Interviewer: The target is a DUF1090 family protein from Campylobacter, with this sequence: MKFVIFLLCTLSFSFANECEEKILKLEKELEYAKKYDNEFKARDLENAITTLKTKCKDNPNYYKELLQIKQDKLIKIEALERDLDALSDNQDSMSKAEYKFKKEKLKLQKDSLKQELKALELY

The starting nanobody, numbered sequentially along its chain, is: QVQLVETGGGLVQPGGSLRLSCTASGFKFRFNIMTWYRQAPGKQRELVAVIYSITGNTNYTDSVRGRFTISRDNTKNMVYLQMNSLKPEDTAVYYCNVLVEDSWGQGTQVTVSS

Predicted starting complex, target first:
């Protein structure tokens, strides 16, 4: 009875600290990666765990902010894909130089956001 | 809401060096990709350098690779551009920018004279 109550209080306390909850999940994933001899994934998980422990020590809300940033980047990528389509449809309404600049900036924005999301895929 | 203030431009001889600074506010700096662009007289604005927020990786346009270094200080919300071995063709107004935003400051003039 007291152990169950303590566990529920611990879970509530852990919910207030998303960093600790996520680190625990990554440590479980690391255990499985080692069990199946997936050395590249195990290394990536170890690096992610170390990074998250460091960042969360400095900012207990780091993981919550990271999740919001990931969602914002995903939404922006979808908007940029639509913007690229619209730009292509309207290229005759602008100079060749203006079209090139806008196209290259939109592609850079989209590709760079995808690269950042790739770096965050374990989180 | 995004505010970007570029400083450190000036007149320099070919082969010289300058260090540009950008003070940023109005957004979550540490999670945003930062860039430097430049615009020479009569030319379109062009990308010079990129610094990624998560990895810290950098990339450069070919004409400045090996001479320019972009860096950031997340504790001060600042971006820097160290420009070495400057050439007359580097003469331009330099702008820092949040990659995903369309807001531009006044920039800082760099003139590499004869």
């Amino acid at each position: 009875m007291k152990f169950v109550i303590f566990l529920l209080c611990t879970l509530s306390f852990s919910f207030a600290n998303e960093c600790e909850e996520k680190i625990l999940k990554l440590e479980k994933e690391l255990e499985y990666a080692k069990k199946y001899d997936n050395e590249f994934k195990a290394r990536d998980l170890e690096n992610a765990i170390t990074t998250l422990k460091t960042k969360c020590k400095d900012n207990p809300n780091y993981y919550k902010e990271l999740l919001q940033i990931k969602q914002d980047k995903l939404i922006k990528i979808e908007a940029l894909e639509r913007d690229l389509d619209a730009l292509s449809d309207n290229q005759d309404s602008m100079s060749k130089a203006e079209y090139k600049f806008k196209k290259e900036k939109l592609k850079l924005q989209k590709d760079s956001l995808k690269q950042e999301l790739k770096a965050l895929e374990l989180y | 809401q995004v505010q970007l203030v570029e400083t450190g431009g000036g007149l320099v001889q070919p082969g010289g060096s300058l260090r540009l600074s950008c003070t940023a506010s109005g957004f979550k700096f540490r999670f945003n990709i930062m860039t430097w662009y430049r615009q020479a007289p009569g030319k379109q604005r062009e990308l010079v350098a990129v610094i990624y927020s998560i990895t810290g990786n950098t990339n450069y346009t070919d004409s400045v690779r090996g001479r320019f270094t972009i860096s950031r200080d997340n504790t001060k919300n600042m971006v820097y551009l160290q420009m070495n071995s400057l050439k007359p063709e580097d003469t331009a107004v330099y702008y820092c920018n949040v990659l995903v935003e369309d807001s531009w400051g006044q920039g800082t003039q760099v003139t590499v004279s004869s």

Designer: All the structures and binding effects here come from computation, and none is a laboratory measurement.

Interviewer: The first round changes binder arginine 30 to glutamate, in CDR1. The arginine forms a salt bridge with target Glu65. What happens?

Designer: Predicted affinity rises, and the edit enters the parent sequence. Glu30 only brushes target Tyr62, so direct contacts don't explain the gain. A negative charge may suit this lysine-rich target.

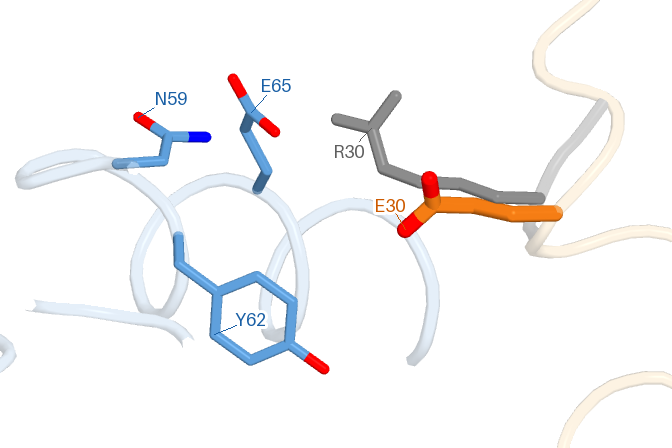
Arginine 30 to glutamate, with the old side chain gray, the new one orange, and target Asn59, Tyr62 and Glu65 blue. Dashes in these pictures mark polar contacts in a single prediction; only those that persist from model to model count as bonds in the text.

Interviewer: Next is valine 100 to tyrosine, in CDR3, where the valine rests against target Leu113.

Designer: The modelled interaction gets much weaker. The tyrosine lies against target Lys76 instead and hydrogen bonds to it, which apparently cannot replace the compact hydrophobic contact with Leu113.

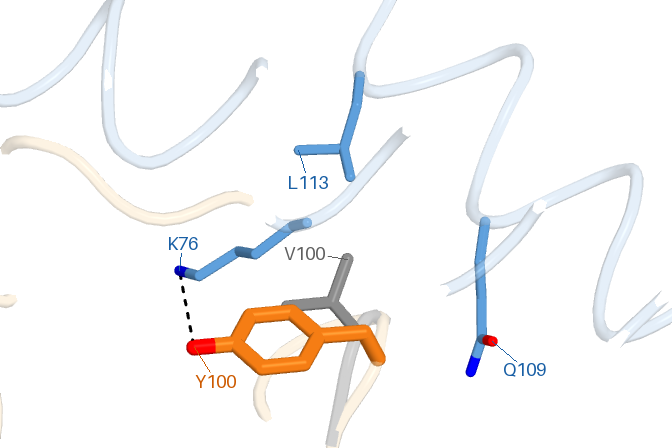
Valine 100 to tyrosine, with target Lys76, Gln109 and Leu113.

Interviewer: In CDR2, binder Tyr52 lies across target Ser112, Gln115 and Glu116, hydrogen bonding to the first two. What about tyrosine 52 to serine?

Designer: Predicted affinity falls sharply, and no reliable binding pose emerges. Serine keeps a hydroxyl but is probably too short to cover that stretch of helix.

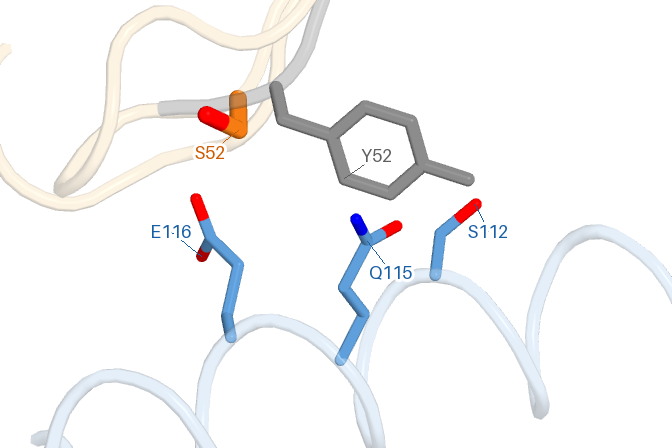
Tyrosine 52 to serine, with target Ser112, Gln115 and Glu116.

Interviewer: And asparagine 57 to serine? This CDR2 residue just grazes target Gln115.

Designer: Predicted affinity is essentially unchanged, so the parent sequence keeps asparagine. Serine grazes Gln115 too, suggesting a peripheral position where either small polar residue will do.

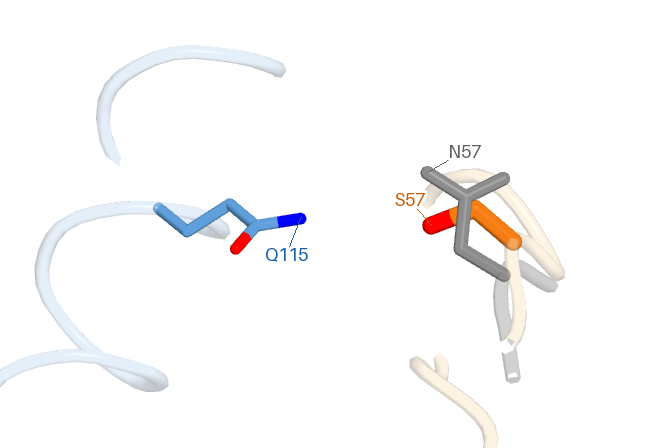
Asparagine 57 to serine, with target Gln115.

Interviewer: Now tyrosine 52 to asparagine, replacing the same ring over target Ser112, Gln115 and Glu116.

Designer: The modelled interaction gets weaker. Asn52 contacts only Glu116. Binder Ile33 and Leu99 take over target Leu113 from Val100, and binder Asp102 loses its salt bridge to target Lys105. In this parent sequence, the new packing seems not to cover the losses.

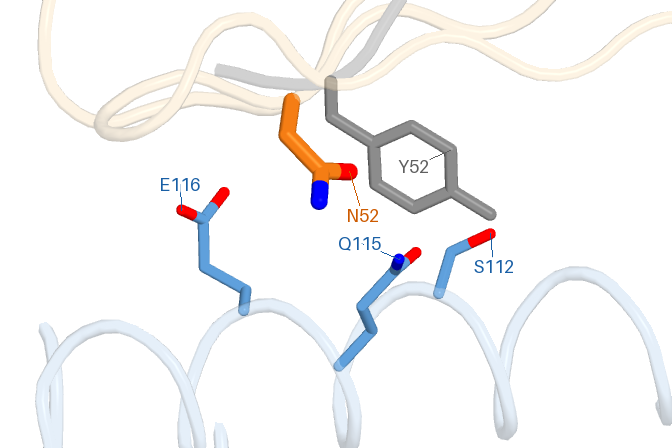
Tyrosine 52 to asparagine, with target Ser112, Gln115 and Glu116.

Interviewer: That CDR3 salt bridge to target Lys105 is back in the parent sequence. What does aspartate 102 to arginine do?

Designer: Predicted affinity falls a long way. The arginine sits near target Lys76, where the positive charges likely repel. Binder Glu101 picks up a salt bridge to Lys105, but Val100 loses target Leu113.

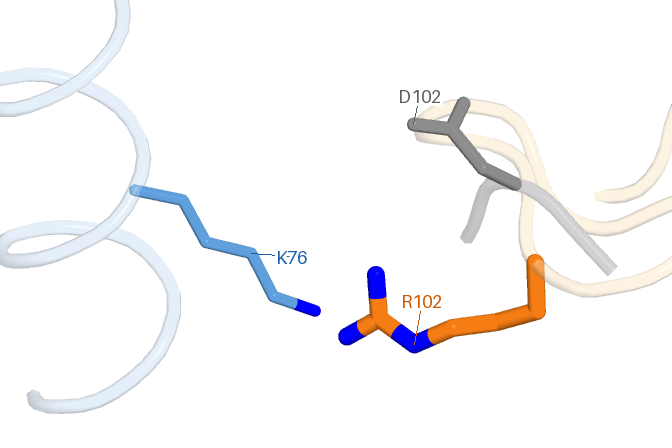
Aspartate 102 to arginine, with target Lys76 and the old binder overlaid on the new pose.

Interviewer: How about tyrosine 52 to arginine, again at the contact with target Ser112, Gln115 and Glu116?

Designer: The modelled interaction becomes far weaker, with no dependable pose. Arginine could in principle pair with Glu116, but a flexible, charged chain seems a poor substitute for the ring.

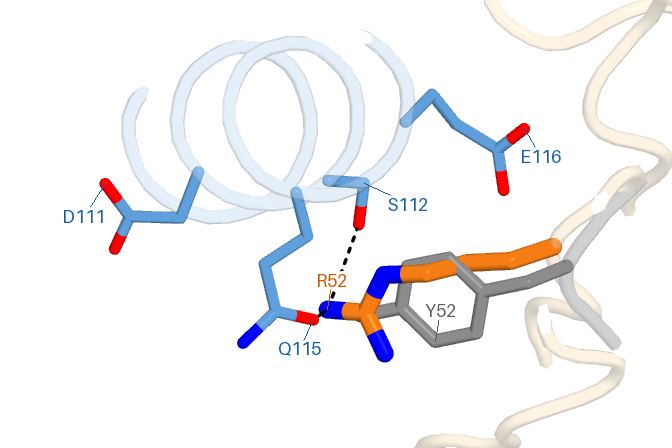
Tyrosine 52 to arginine, with target Asp111, Ser112, Gln115 and Glu116.

Interviewer: In CDR3, binder Leu99 sits against target Leu108 and Gln109, and its backbone hydrogen bonds to Gln109. This round makes it leucine 99 to glutamine.

Designer: Predicted affinity falls. The backbone bond survives but the packing goes, probably because a polar amide suits Leu108 poorly. Binder Trp104 gains contact with target Lys105, while Tyr52 loses its bond to target Ser112 and Ile54 its packing against target Glu116.

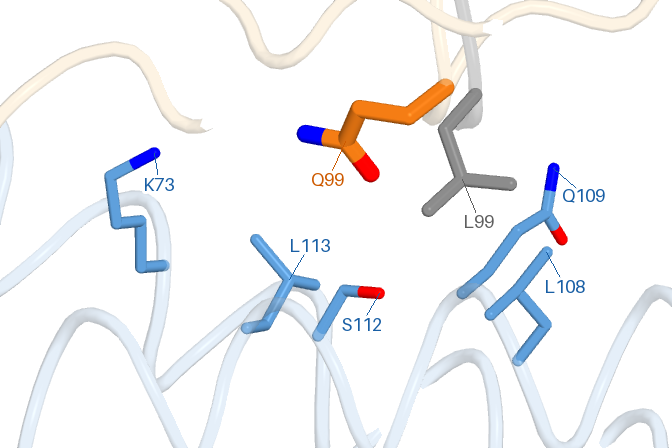
Leucine 99 to glutamine, with target Leu108, Gln109, Ser112 and Leu113.

Interviewer: Binder Ser53, in CDR2, hydrogen bonds to target Glu116 through both backbone and side chain. What comes of serine 53 to tyrosine?

Designer: A weaker modelled interaction. Only the backbone bond remains, presumably because tyrosine holds its hydroxyl too far out to take the serine's place.

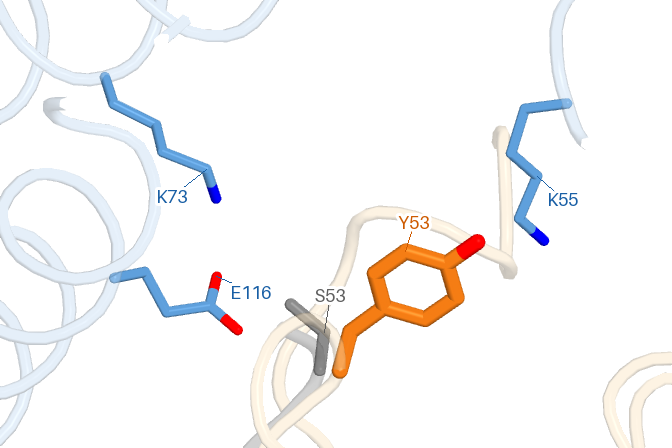
Serine 53 to tyrosine, with target Lys55, Lys73 and Glu116.

Interviewer: Then phenylalanine 29 to valine, at a CDR1 position with no consistent target contact.

Designer: Predicted affinity falls steeply, and the binder has no convincing pose. Target contacts can't account for this. The ring may support the loop from within.

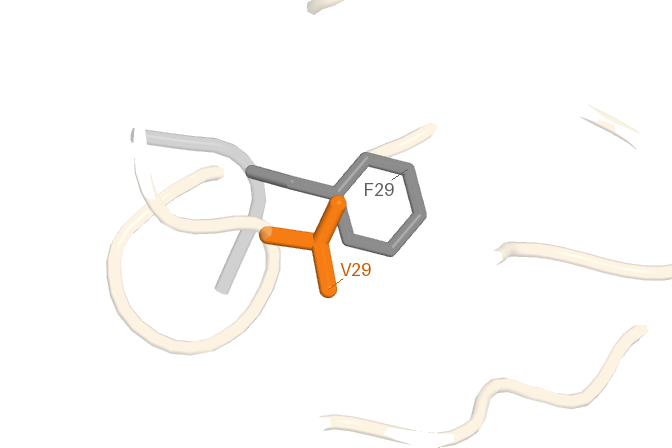
Phenylalanine 29 to valine, with no target residue near enough to draw.

Interviewer: Binder Glu30 makes only glancing contact with target Tyr62. How does glutamate 30 to tyrosine fare?

Designer: The modelled interaction gets weaker, even though the tyrosine packs against target Lys55 and Tyr62 and hydrogen bonds to Lys55. As in the first round, negative charge may matter more here than added contact.

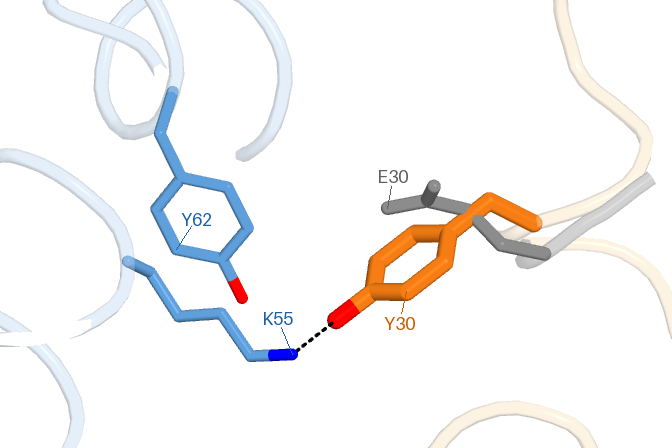
Glutamate 30 to tyrosine, with target Lys55 and Tyr62.

Interviewer: Next door, binder Phe31 nestles against target Tyr62, Leu66 and Ile69, with a backbone hydrogen bond to Lys73. What about phenylalanine 31 to leucine?

Designer: There is a large fall in predicted affinity. Leucine keeps only the Ile69 contact. It is still hydrophobic, but spanning this patch seems to take the broader ring.

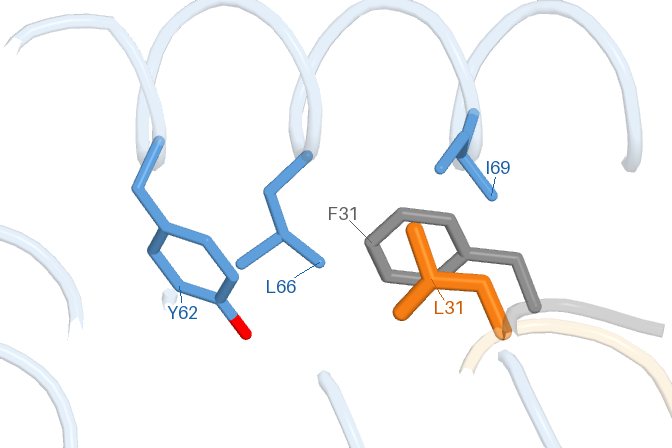
Phenylalanine 31 to leucine, with target Tyr62, Leu66 and Ile69.

Interviewer: In CDR2, binder Ile54 touches target Glu116, Ala119 and Leu120, and its backbone bonds to Glu116. The edit is isoleucine 54 to phenylalanine.

Designer: The modelled interaction gets stronger, and Phe54 joins Glu30 in the parent sequence. It keeps the Glu116 and Leu120 contacts and trades Ala119 for target Leu66. The larger ring probably fills the hydrophobic space between the two leucines better.

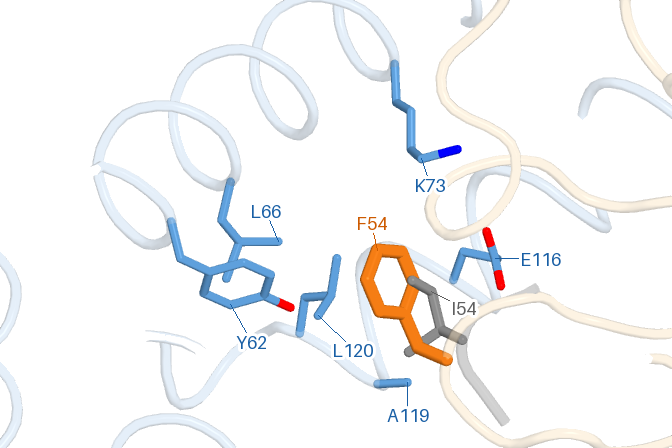
Isoleucine 54 to phenylalanine, with target Leu66, Glu116, Ala119 and Leu120.

Interviewer: On that parent sequence comes tyrosine 52 to asparagine again. The tyrosine still covers target Ser112, Gln115 and Glu116, with both hydrogen bonds.

Designer: This time predicted affinity rises, and the edit is kept. The pose shifts, leaving Asn52 just skimming target Gln115 and Ala119. Binder Glu30 gains a hydrogen bond to target Tyr62, and Phe31 gains packing against target Leu66 and Leu120. Binder Ile33 and Leu47 leave target Ser112 and Leu108 respectively, and Ser53 loses its backbone bond to target Glu116.

Phe54 is the only sequence difference from the earlier attempt, so it plausibly supports a pose that no longer needs the tyrosine.

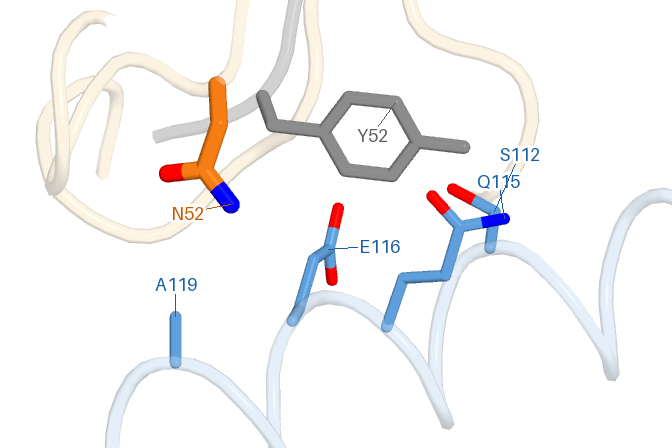
Tyrosine 52 to asparagine, with target Ser112, Gln115, Glu116 and Ala119.

Interviewer: Binder Phe54 now leans on target Leu120 and Tyr123. What does phenylalanine 54 to leucine give?

Designer: A much weaker modelled interaction, without a trustworthy pose. Like isoleucine, leucine lacks the flat aromatic face on which the shifted arrangement appears to depend.

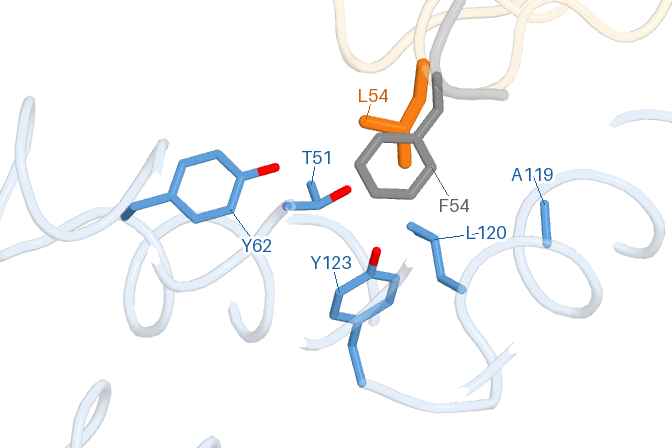
Phenylalanine 54 to leucine, with target Ala119, Leu120 and Tyr123.

Interviewer: And leucine 99 to asparagine, where the leucine rests on target Leu108?

Designer: Predicted affinity falls heavily, and the placement of the binder becomes uncertain. Together with the glutamine result, this suggests that Leu108 needs a nonpolar partner.

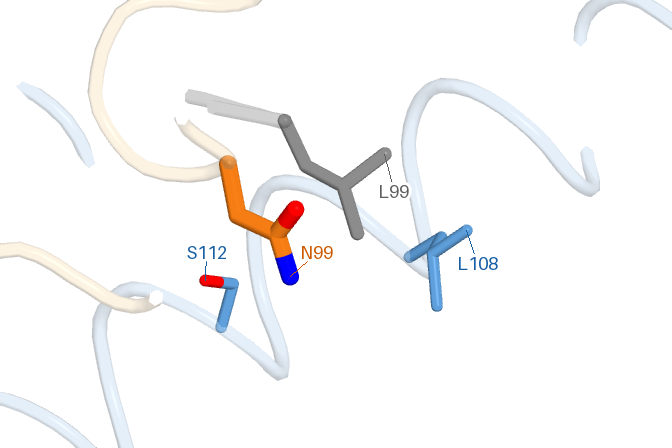
Leucine 99 to asparagine, with target Leu108 and Ser112 and the variant overlaid on the earlier pose.

Interviewer: Which design comes out best overall?

Designer: The one combining arginine 30 to glutamate, isoleucine 54 to phenylalanine and tyrosine 52 to asparagine. Its predicted affinity is far above the starting design's, and its interface is modelled with confidence. The sequence is: QVQLVETGGGLVQPGGSLRLSCTASGFKFEFNIMTWYRQAPGKQRELVAVINSFTGNTNYTDSVRGRFTISRDNTKNMVYLQMNSLKPEDTAVYYCNVLVEDSWGQGTQVTVSS

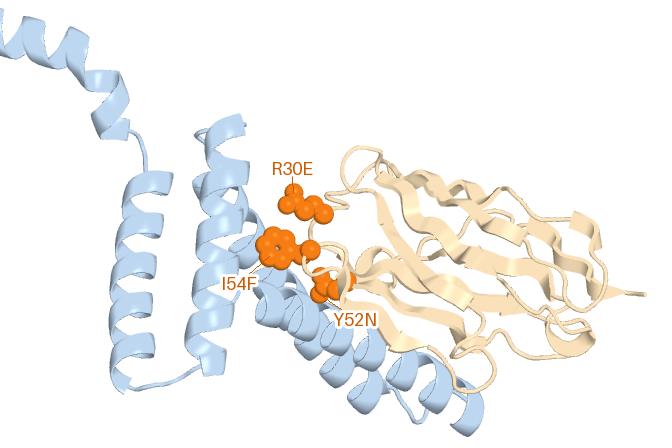
The whole final complex, with the target pale blue, the binder pale orange and the changed side chains as orange spheres.

Interviewer: So what does this target want from a binder?

Designer: The predictions favor aromatic rings on its hydrophobic, largely helical surface: binder Phe31 against target Tyr62, Leu66, Ile69 and Leu120, and binder Phe54 against target Leu120 and Tyr123. In CDR3 they favor aliphatic side chains, with Leu99 on target Leu108 and Val100 on target Leu113. Binder Asn32 and Ile33 cover target Glu116.

They also favor acidic residues facing the target's lysines. In the final model, binder Glu30 pairs with Lys55, Glu101 with Lys76, and Asp102 with Lys105. Position 52 depends on context, preferring tyrosine alongside Ile54 but asparagine alongside Phe54.

The predictions argue against positive charge at binder positions 30 and 102, polar amides at 99, tyrosine at 30, 53 or 100, and shrinking the rings at 31 and 54. The same goes for Phe29, even though it makes no lasting contact with the target.